The target is a 2'-5' RNA ligase family protein from Bacteria candidate phyla: MAFAVELALDRESAGAVRALWRRMAEAGIRFMAESGAGPHLSLAIWDRLSIEHAIAEVTTLAAATPPVPVTFTEVRAFGAEVVYLACEPSSRLVELQRLVQARFASFGDGPWEHYKPTAWVPHCTLAMDLGPATAATALAVAATLPLPLSSRLDRMAVVQFRPVRERYSQPLSGR

The starting design is a 76-residue minibinder: MARRFRLRIRLRDRRGRAVYLEVPAREDDTASVVARRAERVLRARGYSTSDMSPGSLHFLHFRASDLLARYRRRRR

The site on the target combines nonpolar and aromatic residues (I45, F78, V82, W112, H114, M128, F161) with charged ones (D47, E81, D129, R162). The binder meets it with its first strand, both helices and adjoining loops. All structures and binding effects here, however plausible, are computed and have not been measured. Edits are always to the binder, and each variant is compared with the parent sequence, the best design up to that point.

Binder A31, in the first helix, rests against target W112, while F59, in the second, lies on target V82 and M128. What do A31M and F59I together do to predicted binding? They impair it greatly, and no reliable pose emerges. A longer side chain at 31 or a β-branched one at 59 may fit poorly, but the two effects cannot be separated.

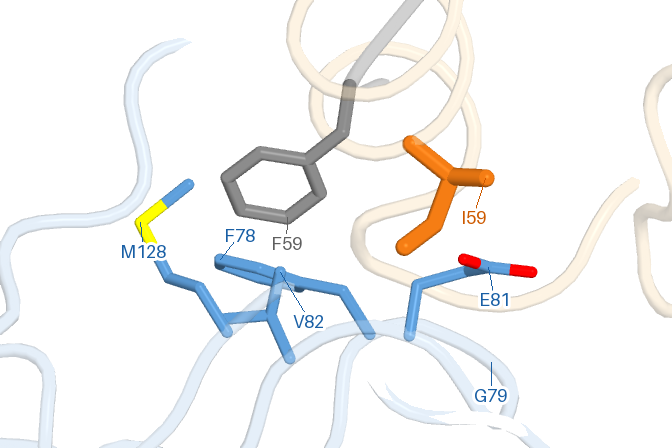
F59I near target F78, E81, V82 and M128, with the old side chain gray, the new one orange and target residues blue. Here and below, any dashes link polar atoms that lie close in one sampled model; the text goes by what most predictions agree on, which may be fewer bonds.

Binder R12, on the first strand, forms a salt bridge with target E81 and touches P132. True or false: R12K weakens predicted binding. True, and the model cannot place the variant with confidence. Lysine keeps the charge, so arginine's reach or broad, flat tip may matter in this parent.

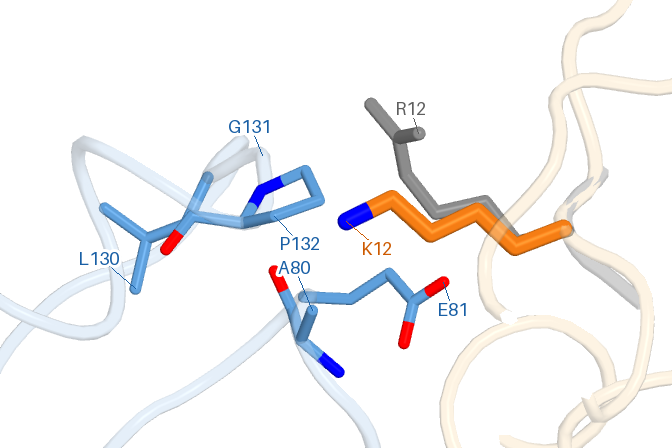
R12K, laid onto the parent's pose, near target E81, G131 and P132.

The next variant combines R12K with F59I, changing the residues that meet target E81 and P132, and V82 and M128. Is the predicted binder stronger, weaker or unchanged? Weaker, again with an uncertain pose. R12K is unfavorable alone, so this says little about isoleucine at 59.

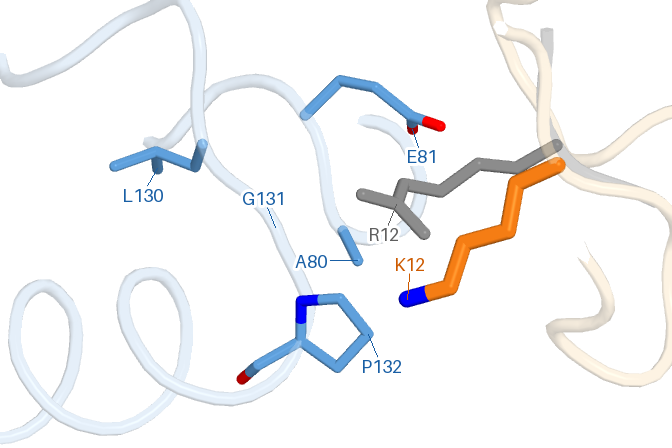
R12K in the double variant, laid onto the parent's pose, near target E81, G131 and P132.

Binder R72, late in the second helix, only grazes target M1. Does R72K bring stronger predicted binding than the parent sequence? No, the two are about level, and the parent stays. Lysine makes no lasting target contact, and there was probably little to lose at this edge.

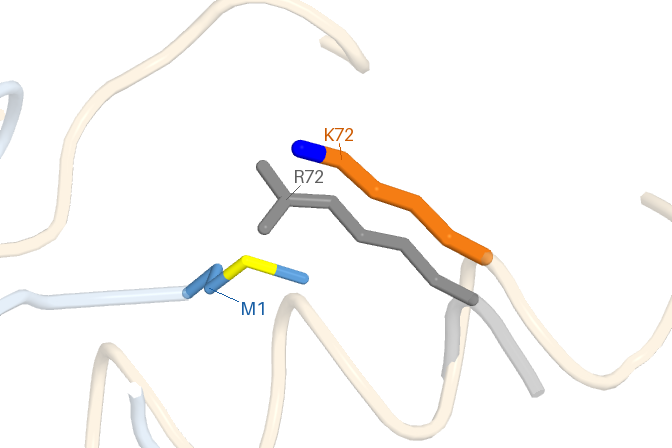
R72K near target M1.

Binder G55, at the start of the second helix, brushes target F78, G79 and E81. Is the effect of G55D on predicted affinity positive, negative or null? Negative, with no dependable pose. Any side chain may crowd this spot, and aspartate could also repel E81.

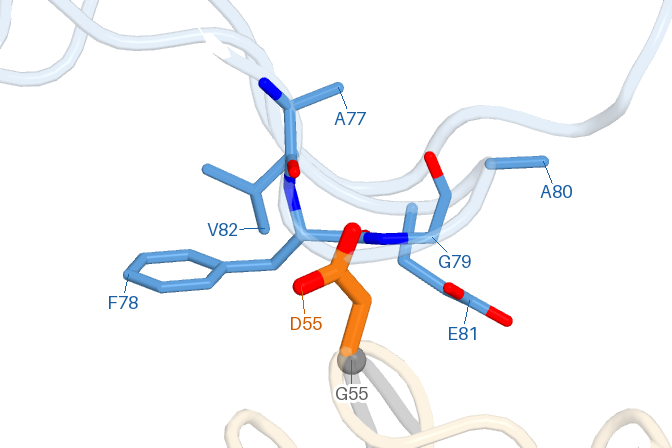
G55D, laid onto the parent's pose, near target F78, G79 and E81.

Binder S32, in the first helix, hydrogen-bonds to target D47 through both side chain and backbone. What does S32R do to predicted binding? It impairs it severely, leaving the pose unresolved. Although arginine complements the acid's charge, it probably cannot reproduce serine's short-range hydrogen bonding.

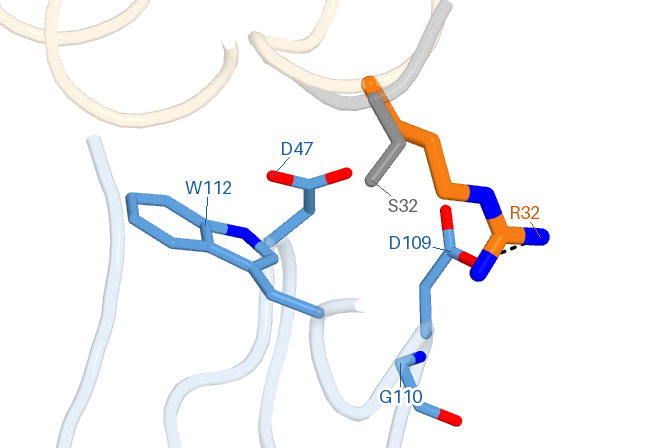
S32R near target D47, D109 and W112.

Binder R10, on the first strand, forms a salt bridge with target D129 and a hydrogen bond to the L130 backbone. True or false: R10F makes a weaker predicted binder. True, and its placement is uncertain. Phenylalanine can make neither polar interaction, which likely matters in this parent.

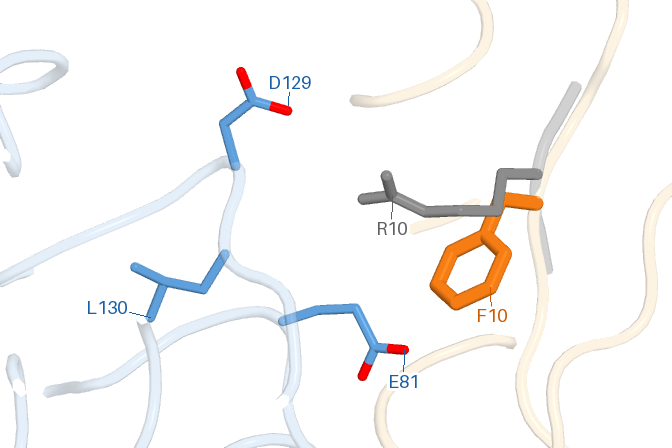
R10F near target E81, D129 and L130.

Binder S65, in the second helix, sits against target W112. Where does S65L fall: stronger predicted binding, weaker or no change? Stronger. Leucine reaches target M1, A2 and R162, plausibly burying enough nonpolar surface to outweigh the loss of binder R10's hydrogen bond to L130. S65L joins the parent sequence.

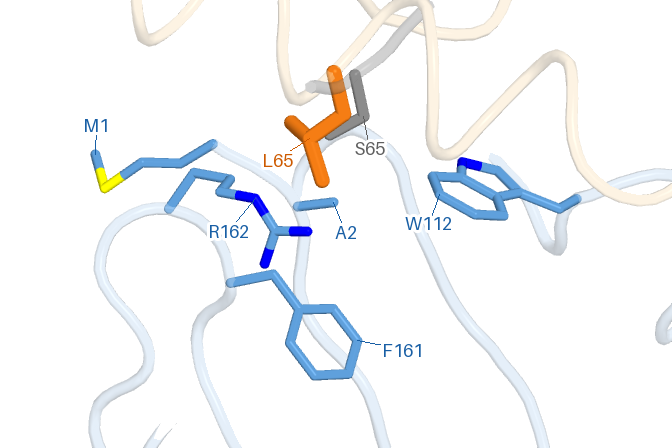
S65L near target M1, A2, W112, F161 and R162.

Next along the helix, binder D66 forms a salt bridge with target R162. Does D66V strengthen predicted binding? No, it weakens it. Valine scarcely reaches R162. Binder L65 gains target W112 and F161, but polar links to target D129 and E81 disappear, as does binder F59's contact with M128. Losing the charge pair is a likely cause.

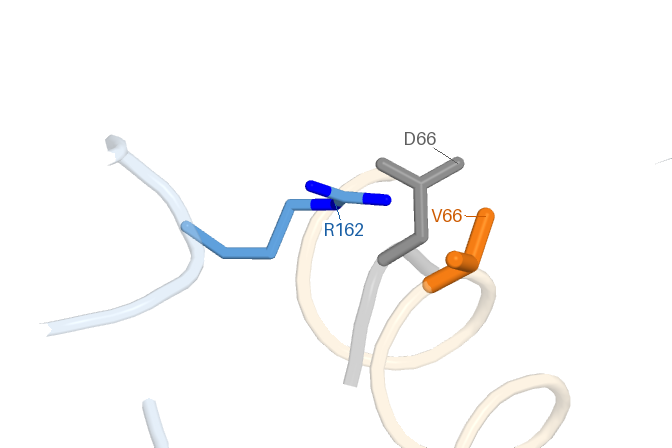
D66V near target R162.

Binder G55 still lies lightly against target F78, G79 and E81. Is the predicted effect of G55Y on affinity positive, negative or null? Negative. Tyrosine settles on F78, but binder F59 loses target D129 and binder F62 loses target F161. The added bulk may shift the helix, undoing contacts farther along.

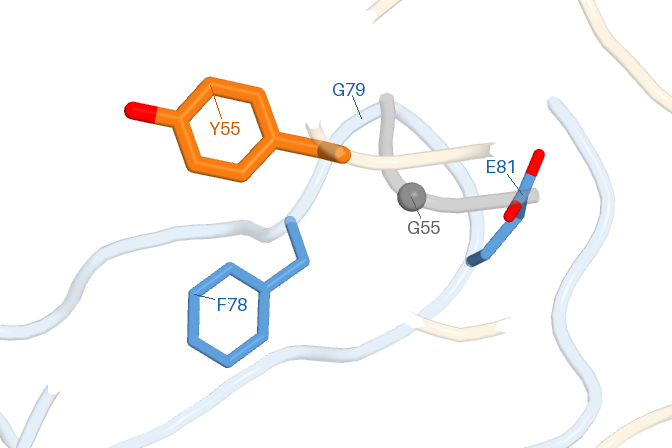
G55Y near target F78, G79 and E81.

Binder H58 lies against target F78 and H114, a helical turn from G55 and its light touch on F78, G79 and E81. How do G55T and H58F together affect predicted binding? They impair it. Threonine meets F78, while phenylalanine contacts H114 and hydrogen-bonds to it through the backbone. Binder R10 switches from target D129 to E81, S53 loses its bond to E81, and F59 leaves M128. Earlier results at 55 make threonine suspect, but neither edit is isolated here.

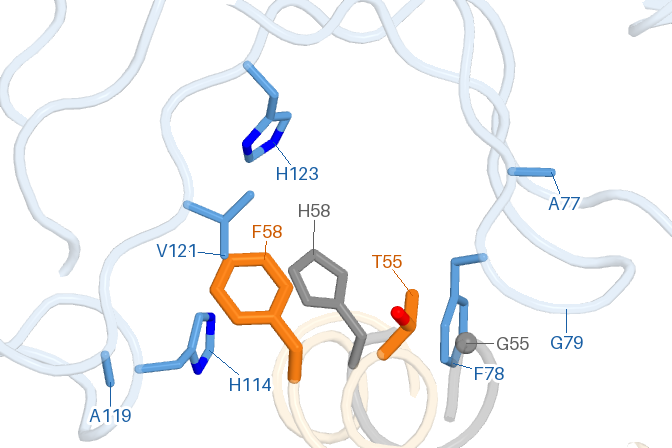
G55T and H58F near target F78, G79, H114 and H123.

Binder S56, early in the second helix, makes a backbone hydrogen bond with target E81. True or false: S56D lowers predicted affinity. True. Aspartate presses against E81, bringing two negative charges together, and binder R10 and R63 lose their salt bridges to target D129. Repulsion probably unsettles this side of the interface.

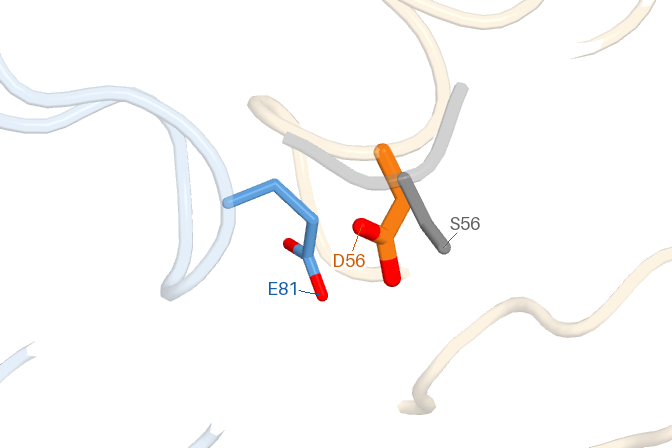
S56D near target E81.

Binder F59 now contacts target F31, M128 and D129, while binder H61 contacts target W112 and H114. Do F59L and H61N together give a stronger predicted binder, a weaker one or no change? A stronger one. Leucine lies on E81 and V82, asparagine keeps W112, and binder L65 gains target F161. Binder R10 loses its D129 salt bridge and F62 leaves target I45. Smaller side chains may let the helix seat better, though neither edit can take the credit alone. Both enter the parent sequence.

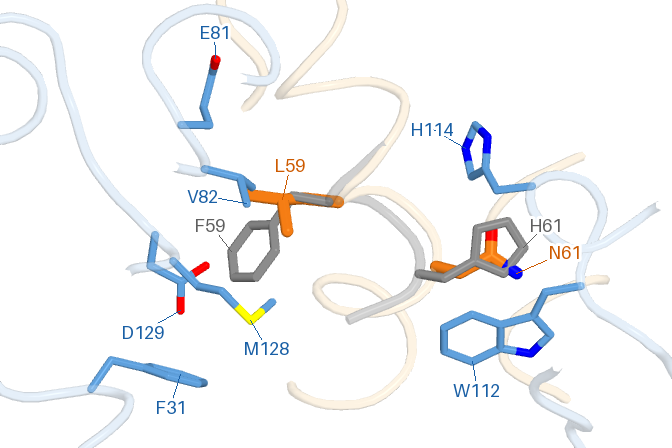
F59L and H61N near target E81, V82, W112, H114 and M128.

Binder D66 still rests on target R162 and pairs with its charge. Does D66Y bring stronger predicted binding than the parent sequence? No, binding weakens. Tyrosine spreads over target F31, M128 and R162, while binder F62 trades target F161 for I45 and A69 reaches R162. As with valine, new nonpolar contact apparently cannot replace the salt bridge.

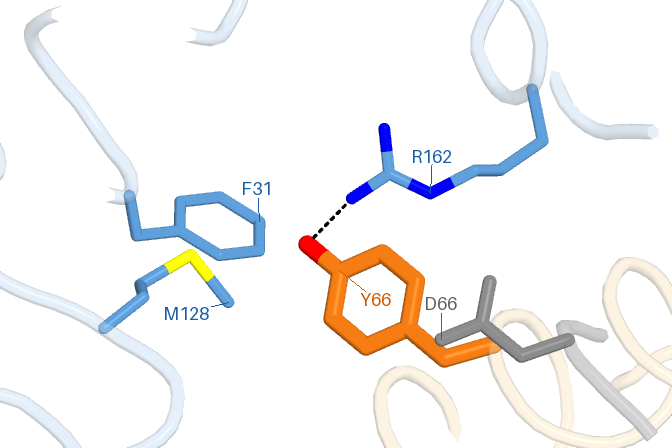
D66Y near target F31, M128 and R162.

Binder L59 sits on target E81 and V82. Is the effect of L59M on predicted affinity positive, negative or null? Essentially null, so leucine stays. Methionine keeps V82 and exchanges E81 for M128 and D129, suggesting that either flexible nonpolar side chain serves here.

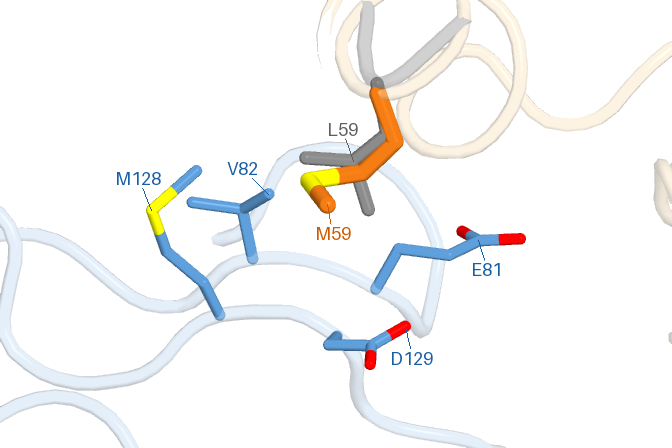
L59M near target E81, V82, M128 and D129.

Binder D28, in a loop, makes a backbone hydrogen bond with target R48. What does D28R do to predicted binding? Very little, and the edit is not kept. Arginine has no persistent target contact, so that peripheral bond probably contributes little.

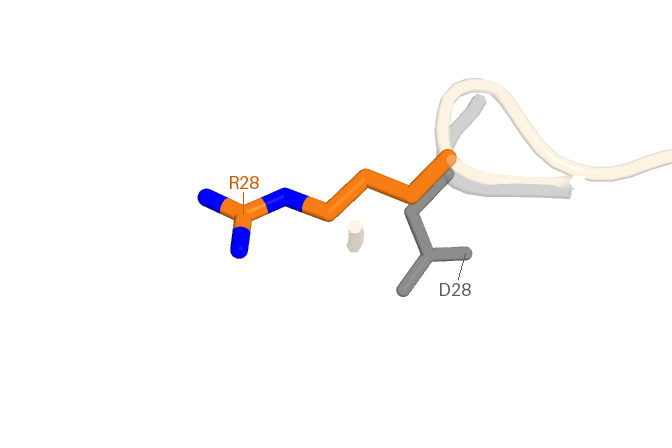
D28R, with no target residue close enough to be drawn.

In the current parent, binder H58 rests on target F78. True or false: H58F alone makes a weaker predicted binder. False, it makes a stronger one, and the edit is kept. Phenylalanine contacts target F78, V82, H114 and H123, and binder F62 regains target I45. A nonpolar ring seems to fill this largely aromatic pocket better. That casts further suspicion on G55T in the earlier pair, although the parent has also changed at 59 and 61.

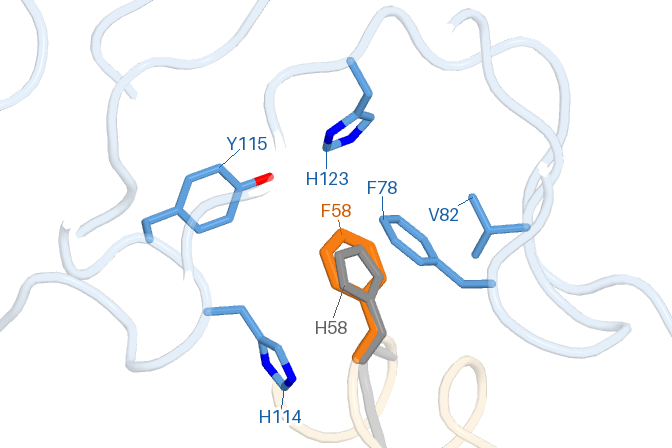
H58F near target F78, V82, H114, Y115 and H123.

Binder R12 now only skims target E81, G131 and P132, and binder A31 only skims target D47 and W112. Do R12Y and A31P together leave predicted binding stronger, weaker or unchanged? About unchanged, so the parent stays. Tyrosine lies more fully against the residues arginine skimmed, proline meets D47, and binder L59 gains target M128. The contacts do not explain the lack of gain, and the edits could offset each other.

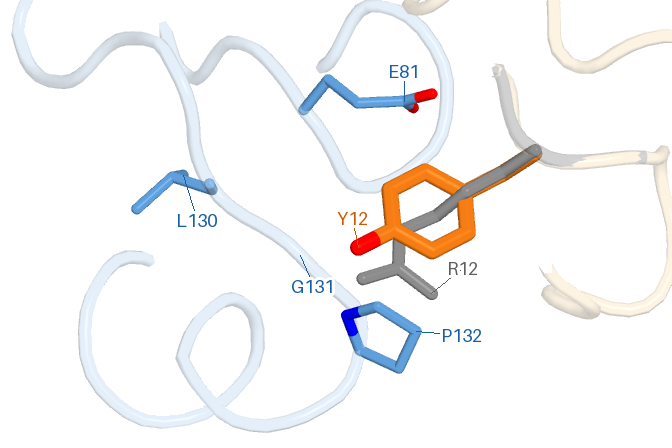
R12Y near target E81, L130, G131 and P132.

The best design overall carries H58F, F59L, H61N and S65L, has a confidently modelled interface, and is predicted to bind far better than the start: MARRFRLRIRLRDRRGRAVYLEVPAREDDTASVVARRAERVLRARGYSTSDMSPGSLFLLNFRALDLLARYRRRRR

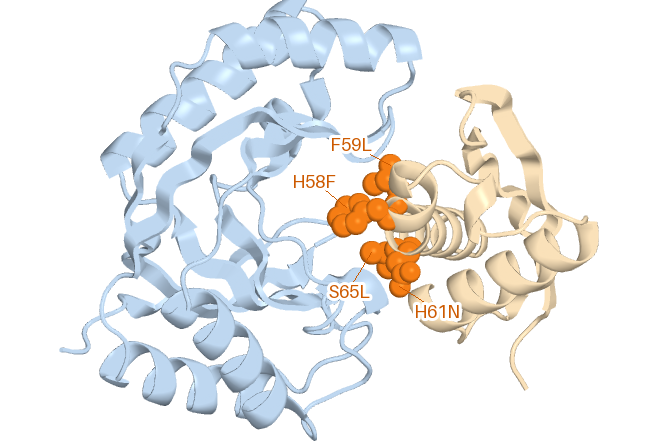
The final complex, with the target pale blue, the binder pale orange and side chains that differ from the start as orange spheres.

The predictions favor a binder whose second helix presents a nonpolar face to this target. That means phenylalanine at 58 among target F78, V82, H114 and H123, leucine or methionine at 59 against V82, and leucine at 65 toward M1, A2, F161 and R162. Binder F62, never edited, lies on target I45, W112, M128 and F161. Asparagine at 61 sits beside W112, though its benefit is seen only together with F59L.

Around that face, the predictions favor short polar side chains: serine at 32 for target D47, serine at 56 for E81, and aspartate at 66 for R162. Binder T30 and S53, also unedited, add hydrogen bonds to D47 and E81, respectively. The arginines at 10 and 12 appear to matter in the starting design but fade from the interface later, while 28 and 72 tolerate the edits tried. The changes to avoid are replacing glycine at 55, placing an acid next to target E81, putting a long side chain at 32, and trading the salt bridge at 66 for nonpolar contact.